# Mutational analysis of a nanobody designed against CopC

The target was the methionine-rich copper-binding protein CopC from Acinetobacter apis.

Target sequence: MLLIQKSFKKRRHVMLFISLIMASVSTFAHVHLASATPYANSFLNQQPQKITLHFSSDVVLTNVKLLNEEGHDIKLNHAFNHDLKKTFHIAVPHLNSGRYIVRLSIAEKGGHDMHSEYSFSVR

Starting nanobody, numbered sequentially: QVQLQESGGGLVQAGGSLRLSCAASGTISGFNDMGWYRQAPGKERELVAGISTVGRTNYADSVKGRFTISRDNAKNTVYLQMNSLKPEDTAVYYCAVSGFYFSRDGSGTEYWGQGTQVTVSS

The predicted pose of the binder on its target:
């Protein structure tokens, strides 16, 4: 009887704990861009050295473009691959004063491309 | 947590106009697109219009030239000006917020409003 009760309590606590963990993971099932530096809508006093993208889960970064106000592509020296990871560092060349648009594309495993964009400014 | 509050729905005759508004409360990131979906009885939900943080717009073909989306970043509010309304525009209209471009059916949308009824009588 004691072993059976101990087994039930352990299984019930593990089942509740697993259920809570499963529910928490479900609330994060959808990927999102958690943060970026430079921050969206920020005004920088200095030339940034890189764009850093942090995602909530592992993704493939399938594309990133940097555009100036006139819509011209600023060449980024970034090699795209199929690595799944949460964090990407993209070196940027010298940027003149102005507003810049970051456009990006990601894919989850077996998923379609997802697109996002934001801006920052260099004073 | 973001909450979306829609307004501006109602009953209007064909050829009339309505302006929908949706104010977002709570923390909105600088990556969010804002937009509108609609769903008529017995039909699938469809994207009507979206607008990015940088002002890029997208419209369903059925509303191009009649509907105009805009946003006020200071108020975290998105607007849908609906002109030349048709009975086919009758639906519940949902405000939406997403960190990614909107899909046609709304999959992956992060936040939804409660919906506001638009009824266009002939």
């Amino acid at each position: 009887m004691l072993l059976i009760q101990k087994s039930f309590k352990k299984r019930r606590h593990v089942m509740l704990f697993i259920s809570l963990i499963m529910a928490s993971v479900s609330t994060f099932a959808h990927v999102h861009l958690a943060s970026a530096t430079p921050y969206a809508n920020s005004f920088l006093n200095q030339q940034p050295q890189k764009i850093t993208l942090h995602f909530s889960s592992d993704v493939v970064l399938t594309n990133v473009k940097l555009l100036n106000e006139e819509g011209h592509d600023i060449k980024l020296n970034h090699a795209f691959n199929h690595d799944l990871k949460k964090t990407f560092h993209i070196a940027v060349p010298h940027l003149n004063s102005g507003r810049y648009i970051v456009r990006l594309s990601i894919a989850e495993k077996g998923g379609h491309d997802m697109h996002s964009e934001y801006s920052f400014s260099v004073r | 947590q973001v909450q979306l509050q829609e307004s501006g729905g109602g009953l209007v005759q064909a050829g009339g106009s309505l302006r929908l508004s949706c104010a977002a409360s709570g923390t909105i990131s600088g990556f969010n697109d804002m937009g509108w979906y609609r769903q008529a009885p017995g039909k699938e939900r469809e994207l009507v219009a979206g607008i990015s943080t940088v002002g890029r717009t997208n419209y369903a073909d059925s509303v191009k030239g009649r509907f105009t989306i805009s946003r006020d970043n200071a108020k975290n509010t998105v607007y849908l000006q609906m002109n030349s309304l048709k009975p086919e525009d009758t639906a519940v209209y949902y405000c939406a917020v997403s960190g990614f471009y909107f899909s046609r059916d709304g999959s992956g949308t992060e936040y939804w409003g409660q919906g506001t009824q638009v009824t266009v009588s002939s």

All structures and effects described here were predicted computationally, and none was tested by experiment.

## 1. G99N+F100Y+G108S

The first trial altered CDR3 of the starting nanobody, which served as the parent. G99 made a backbone hydrogen bond to target S116, F100 packed against target V31, H32, I106, M114, H115 and S116, and G108 grazed target H30. With G99N+F100Y+G108S, the nanobody was predicted to bind far more loosely. No reliable complex emerged, and the loss could not be assigned to one mutation.

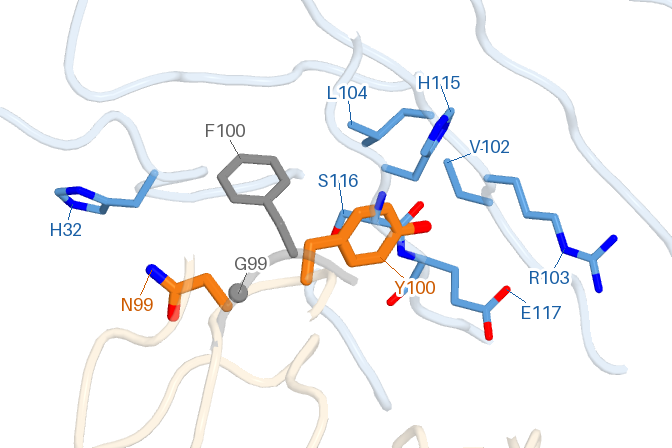
F100Y and G99N overlaid on the parent's pose near target H32, H115 and S116, with old side chains gray, new ones orange and target residues blue. In every panel, a dashed line is a polar contact in that particular model; some don't hold up in repeat predictions, and the text doesn't count them.

## 2. G30S+F31V+F100V

In CDR1, G30 lay lightly against target A40, N41 and Y118, while F31 rested on target L33, S35, A36, A40 and Y118. Given G30S+F31V+F100V, which also replaced the CDR3 phenylalanine, the model expected greatly diminished binding. The variant could not be placed with confidence. Shrinking both aromatic residues probably removed much of the nonpolar contact surface.

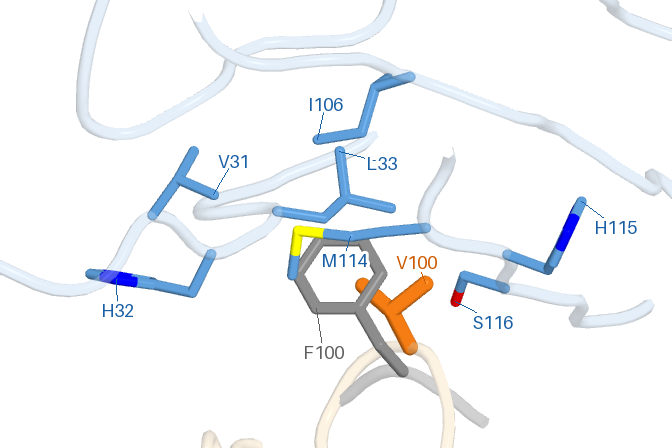
F100V overlaid on the parent's pose beside target V31, I106 and M114.

## 3. G30E+S52G+R56L

This trial combined a change at the peripheral G30 with two in CDR2, where S52 hydrogen-bonded to target E117 and R56 formed a salt bridge with it. These mutations within the binding region strongly disfavored predicted binding, leaving no dependable pose. Neither glycine nor leucine has a side chain able to partner a carboxylate, a plausible cause, although G30E may have contributed.

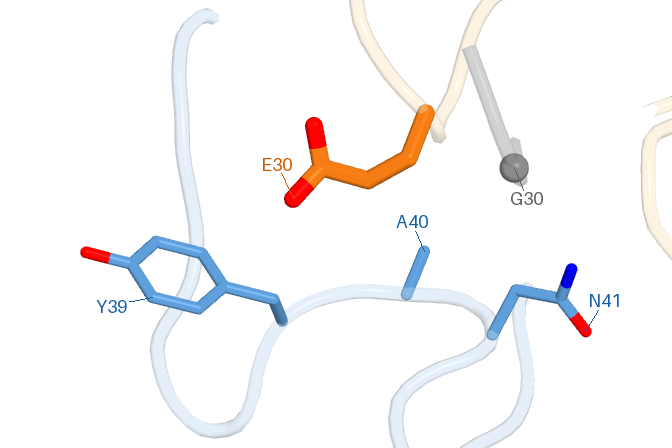
G30E with target Y39, A40 and N41.

## 4. R56Y+F100I+Y101S

Besides the R56 salt bridge and the F100 packing, this trial involved Y101 in CDR3. That tyrosine shared a backbone hydrogen bond with target H115, lay along H115 to E117, and hydrogen-bonded to E117. When placed in the parent, R56Y+F100I+Y101S shifted predicted binding very unfavorably. The arrangement became uncertain, perhaps because the charge at 56 and the ring at 100 disappeared together.

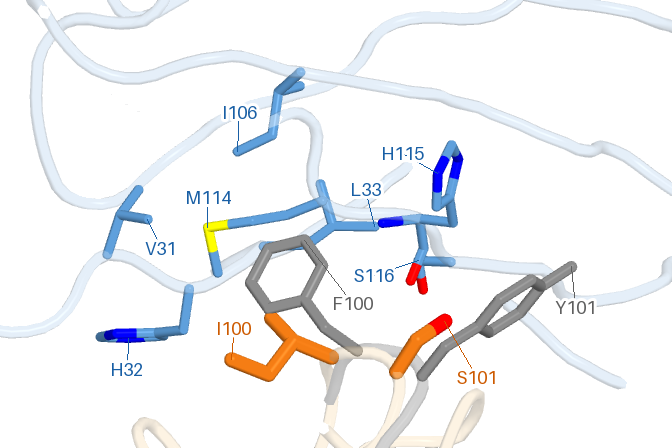
F100I and Y101S overlaid on the parent's pose near target I106, M114 and H115.

## 5. G99N

Here the only residue changed was G99, whose backbone bonded to target S116. G99N was expected to weaken binding, and it gave no trustworthy complex. Glycine permits close approach and unusual backbone angles, either of which an asparagine might have obstructed.

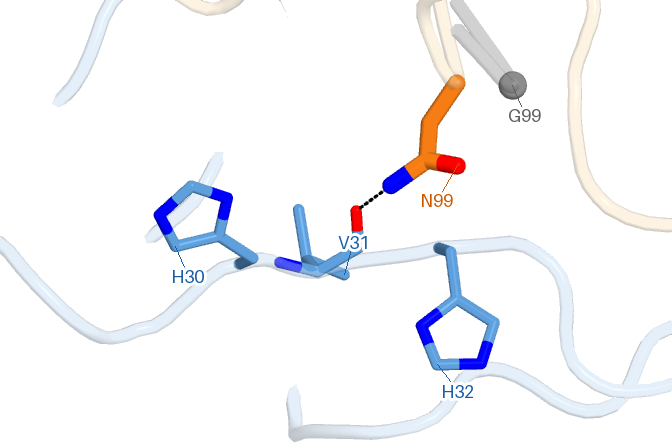
G99N with target H30, V31 and H32.

## 6. F100L

F100L kept a hydrophobic residue at the position that contacted target V31, H32, I106 and M114 to S116. Set against the parent, the variant was a much weaker predicted binder, without a well-defined pose. Hydrophobicity alone therefore seemed insufficient, and the site probably needed the breadth of an aromatic ring.

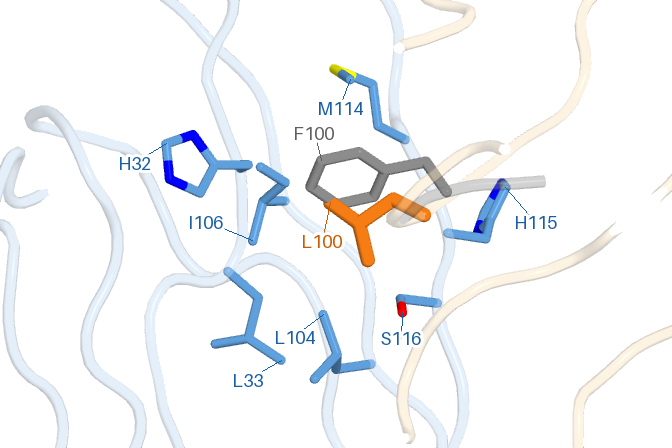
F100L overlaid on the parent's pose among target H32, I106 and M114.

## 7. S52D+R56L

Both S52 and R56 engaged the acidic target residue E117. With S52D+R56L, the nanobody was predicted to hold the target much more loosely, and its position was unresolved. The pair removed a positive charge and introduced a negative one, which probably turned attraction to E117 into repulsion.

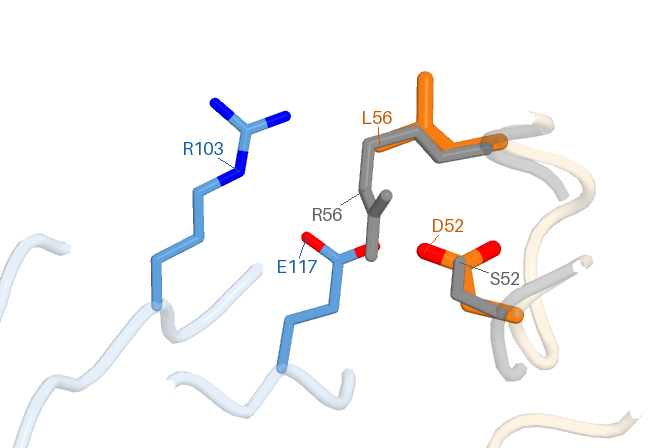
S52D and R56L overlaid on the parent's pose near target R103 and E117.

## 8. G30V

G30, at the CDR1 edge of the interface, only brushed target A40, N41 and Y118. Given G30V, the model expected improved binding, and this variant became the parent.

The valine packed against target A40, suggesting that a small nonpolar side chain filled space that glycine had left empty. Contacts also changed in CDR2: V54 gained a backbone hydrogen bond to target R99 and packing against target S119, while R56 approached the like-charged target R103. A small adjustment of the whole interface may thus have contributed.

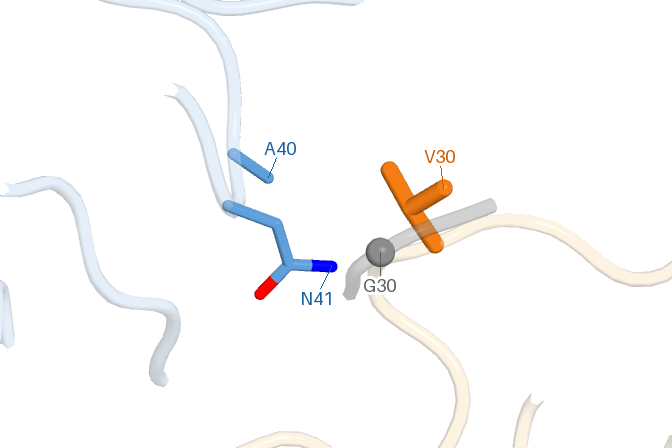
G30V with target A40 and N41.

## 9. V54K

V54 sat against target E117, Y118 and S119, with its backbone bonded to target R99. V54K, within this part of the binding region, heavily disfavored predicted binding, and no credible complex was obtained. Although lysine could in principle pair with E117, it may have lost the compact packing of valine and been repelled by target R99 and R103.

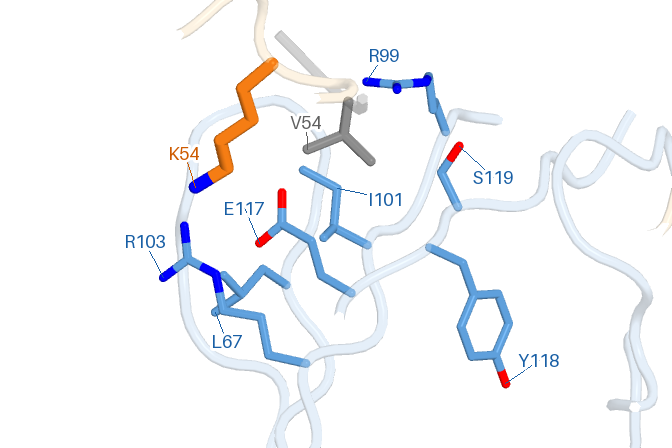
V54K with target R99, R103 and E117 to S119.

## 10. T53S+Y101L

T53 in CDR2 made only marginal contact with target N41, E117 and Y118, whereas Y101 lay along target H115 to E117. Introduced into the parent, T53S+Y101L shifted predicted binding sharply for the worse.

S53 gained a hydrogen bond to the backbone of target E117. L101 retained the backbone bond and packing with target H115, but lost the tyrosine's contacts with S116 and E117. Those losses may have mattered in this parent, but the contacts alone did not explain so large a decline.

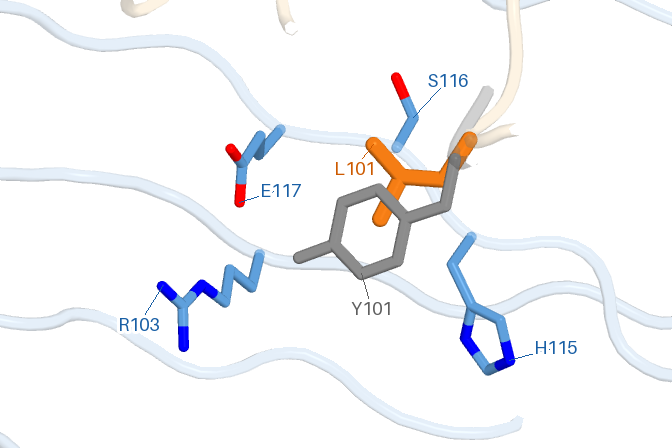
Y101L with target R103 and H115 to E117.

## 11. F31R+G108H+T109L

F31 covered the patch around target L33, A36 and Y118, and in this parent both G108 and T109 made backbone hydrogen bonds to target H30. F31R+G108H+T109L was expected to weaken binding severely, and the model found no convincing placement. A charged arginine probably suited the largely nonpolar patch poorly, though its effect was not isolated.

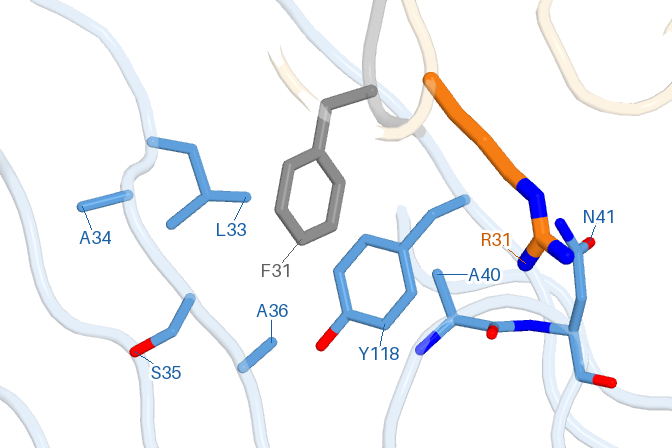
F31R overlaid on the parent's pose near target L33, A36 and Y118.

## 12. Y101F+G108P

Y101 hydrogen-bonded to target E117, and the G108 backbone to target H30. Compared with the parent, the Y101F+G108P variant was a far weaker predicted binder with an uncertain pose. Phenylalanine lacks the tyrosine hydroxyl, while proline has no amide hydrogen and restricts the backbone. Distortion of CDR3 was therefore one possible explanation.

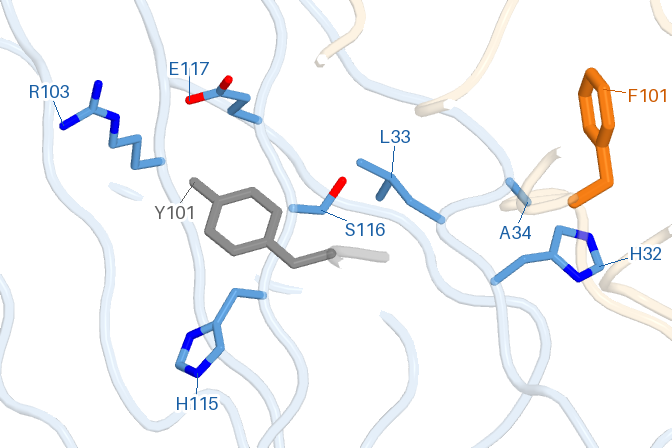
Y101F overlaid on the parent's pose beside target H115 to E117.

## 13. F100V

This trial replaced only F100, which still occupied the site around target V31, I106 and M114. Carrying F100V, the nanobody was predicted to bind far less tightly and could not be reliably positioned. As with leucine, a smaller aliphatic side chain probably left the site underfilled.

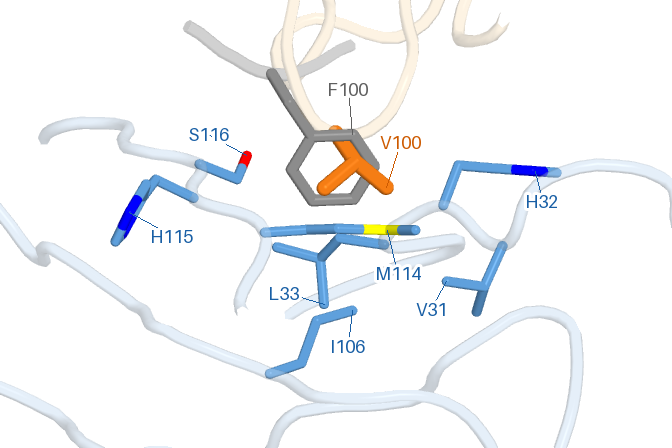
F100V with target V31, H32, I106 and M114.

## 14. F100E

F100E placed an acidic residue where the ring had met target V31, I106, M114 and their neighbors. Given this mutation, the model expected markedly diminished binding and settled on no clear pose. Glutamate presumably sacrificed aromatic packing and would have been costly to shield from water among nonpolar side chains.

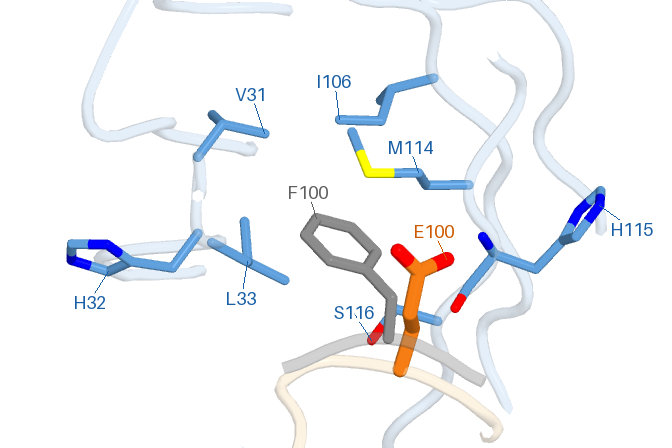
F100E overlaid on the parent's pose among target V31, I106 and M114.

## 15. T53R+G99P+Y101W

T53 lay loosely beside target N41, E117 and Y118, while the backbones of G99 and Y101 bonded to target S116 and H115, respectively. Together, the three mutations strongly disfavored predicted binding, and the complex was poorly defined. Proline may have disrupted the backbone pairing, although crowding by arginine or tryptophan could not be excluded.

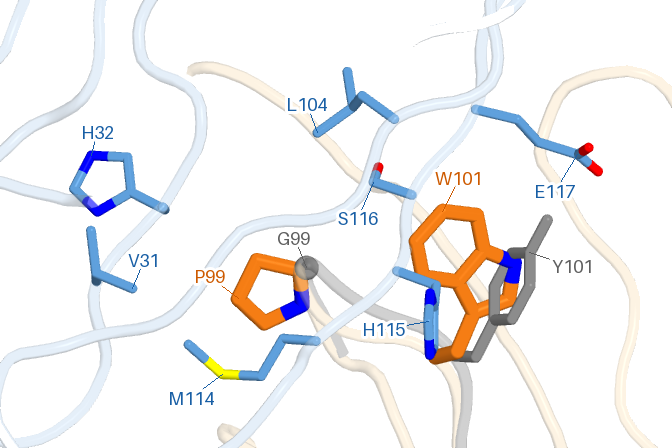
Y101W and G99P overlaid on the parent's pose near target M114 to E117.

## 16. Y101S+G108L

Y101 contacted target H115 to E117, and G108 offered only a backbone bond to target H30. When placed in the parent, Y101S+G108L shifted predicted binding favorably, and both mutations were carried forward.

S101 preserved the backbone bond and packing with target H115, while L108 exchanged the H30 bond for packing against target M114. Elsewhere, R56 now packed against target R103, and V54 lost its bond to target R99. The new leucine–methionine contact plausibly supplied the gain, although neither mutation was tried alone. The tyrosine's contacts with E117 appeared dispensable in this setting.

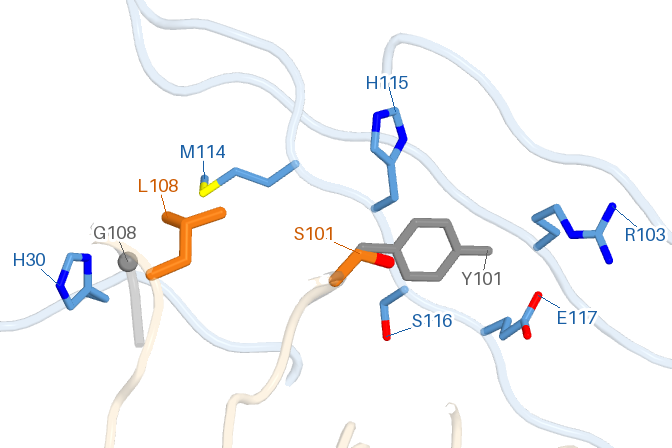
Y101S and G108L with target H30, M114 and H115 to E117.

## 17. F31S+T53H+F100I

F31 and F100 retained their broad contacts, around target L33 and I106 respectively, and T53 just reached target E117 and Y118. F31S+T53H+F100I was expected to weaken binding greatly, and no secure pose remained. As in trial 2, removing both rings was the likeliest cause.

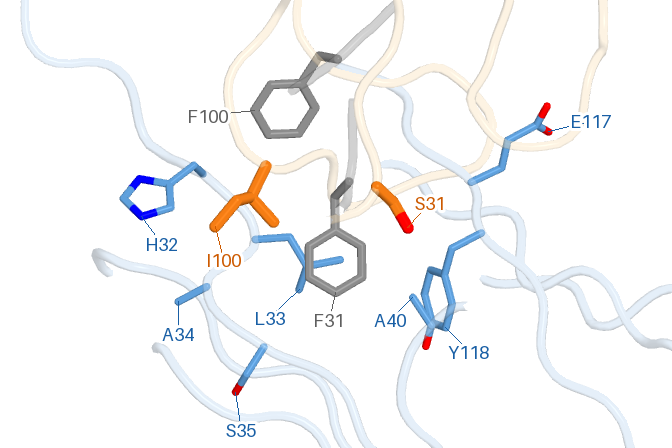
F100I and F31S overlaid on the parent's pose near target H32, L33 and Y118.

## 18. T53S+F100W+S101L

T53 skimmed target E117 and Y118, F100 filled the site beside target I106 and M114, and S101 paired with target H115. Set against the parent, the T53S+F100W+S101L variant was a stronger predicted binder, and all three mutations were retained.

W100 kept the phenylalanine's contacts, extended to target F55 and hydrogen-bonded to the backbone of target V31. S53 bonded to the backbone of target E117, and L101 maintained the H115 contacts. The larger indole, with its NH donor, offered a plausible explanation. However, S53 and L101 had fared poorly together in trial 10, so their value seemed to depend on context, including W100, L108 or both.

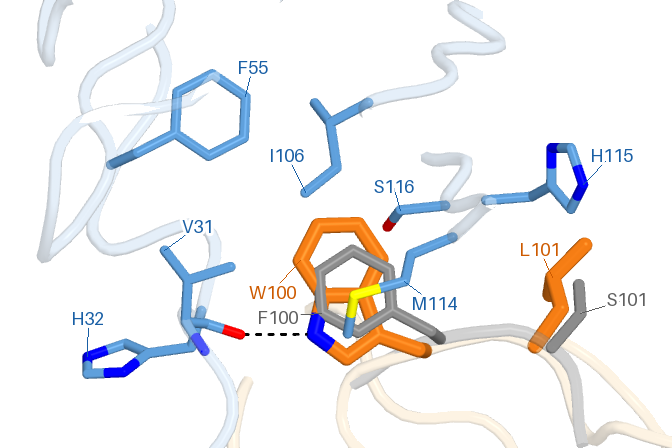
F100W and S101L with target V31, F55, I106, M114 and H115.

## The best design and the preferences of CopC

The best design came from trial 18 and carried G30V+T53S+F100W+Y101L+G108L. It was predicted to bind far better than the starting nanobody, through a confidently modelled interface.

Final sequence: QVQLQESGGGLVQAGGSLRLSCAASGTISVFNDMGWYRQAPGKERELVAGISSVGRTNYADSVKGRFTISRDNAKNTVYLQMNSLKPEDTAVYYCAVSGWLFSRDGSLTEYWGQGTQVTVSS

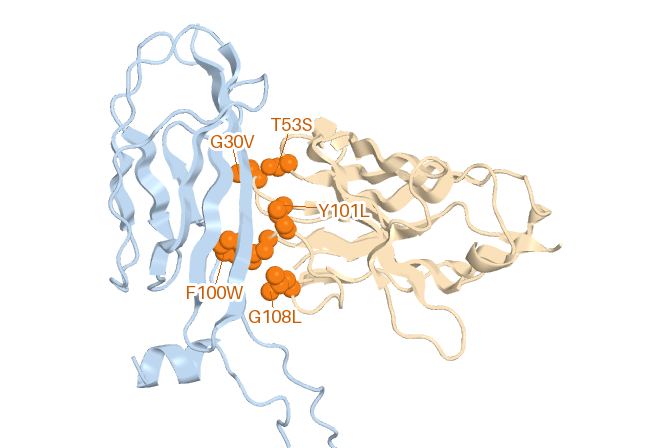
The final complex, with the target pale blue, the nanobody pale orange and side chains differing from the start shown as orange spheres.

The predictions favored a nanobody that followed the target strand from M114 to S119, with aromatic residues at positions 31 and 100. Position 100 called for a large ring, tryptophan in the best design, and leucine, valine and glutamate were each unfavorable there. F31 covered the patch around target L33 and Y118, though it was only ever replaced alongside other residues.

Around these anchors, the model favored nonpolar side chains: V30 against target A40, V54 along target E117 to S119, and L108 against target M114. Target E117 was served by polar partners, namely S52, S53 and positively charged R56. Glycine was preferred to asparagine at 99, and the backbone bond from 101 to target H115 persisted with tyrosine, serine or leucine. Overall, the predictions argued against shrinking the aromatic anchors, placing lysine at 54, introducing proline at 99 or 108, and stripping target E117 of its CDR2 partners, with the last two inferred only from combined mutations.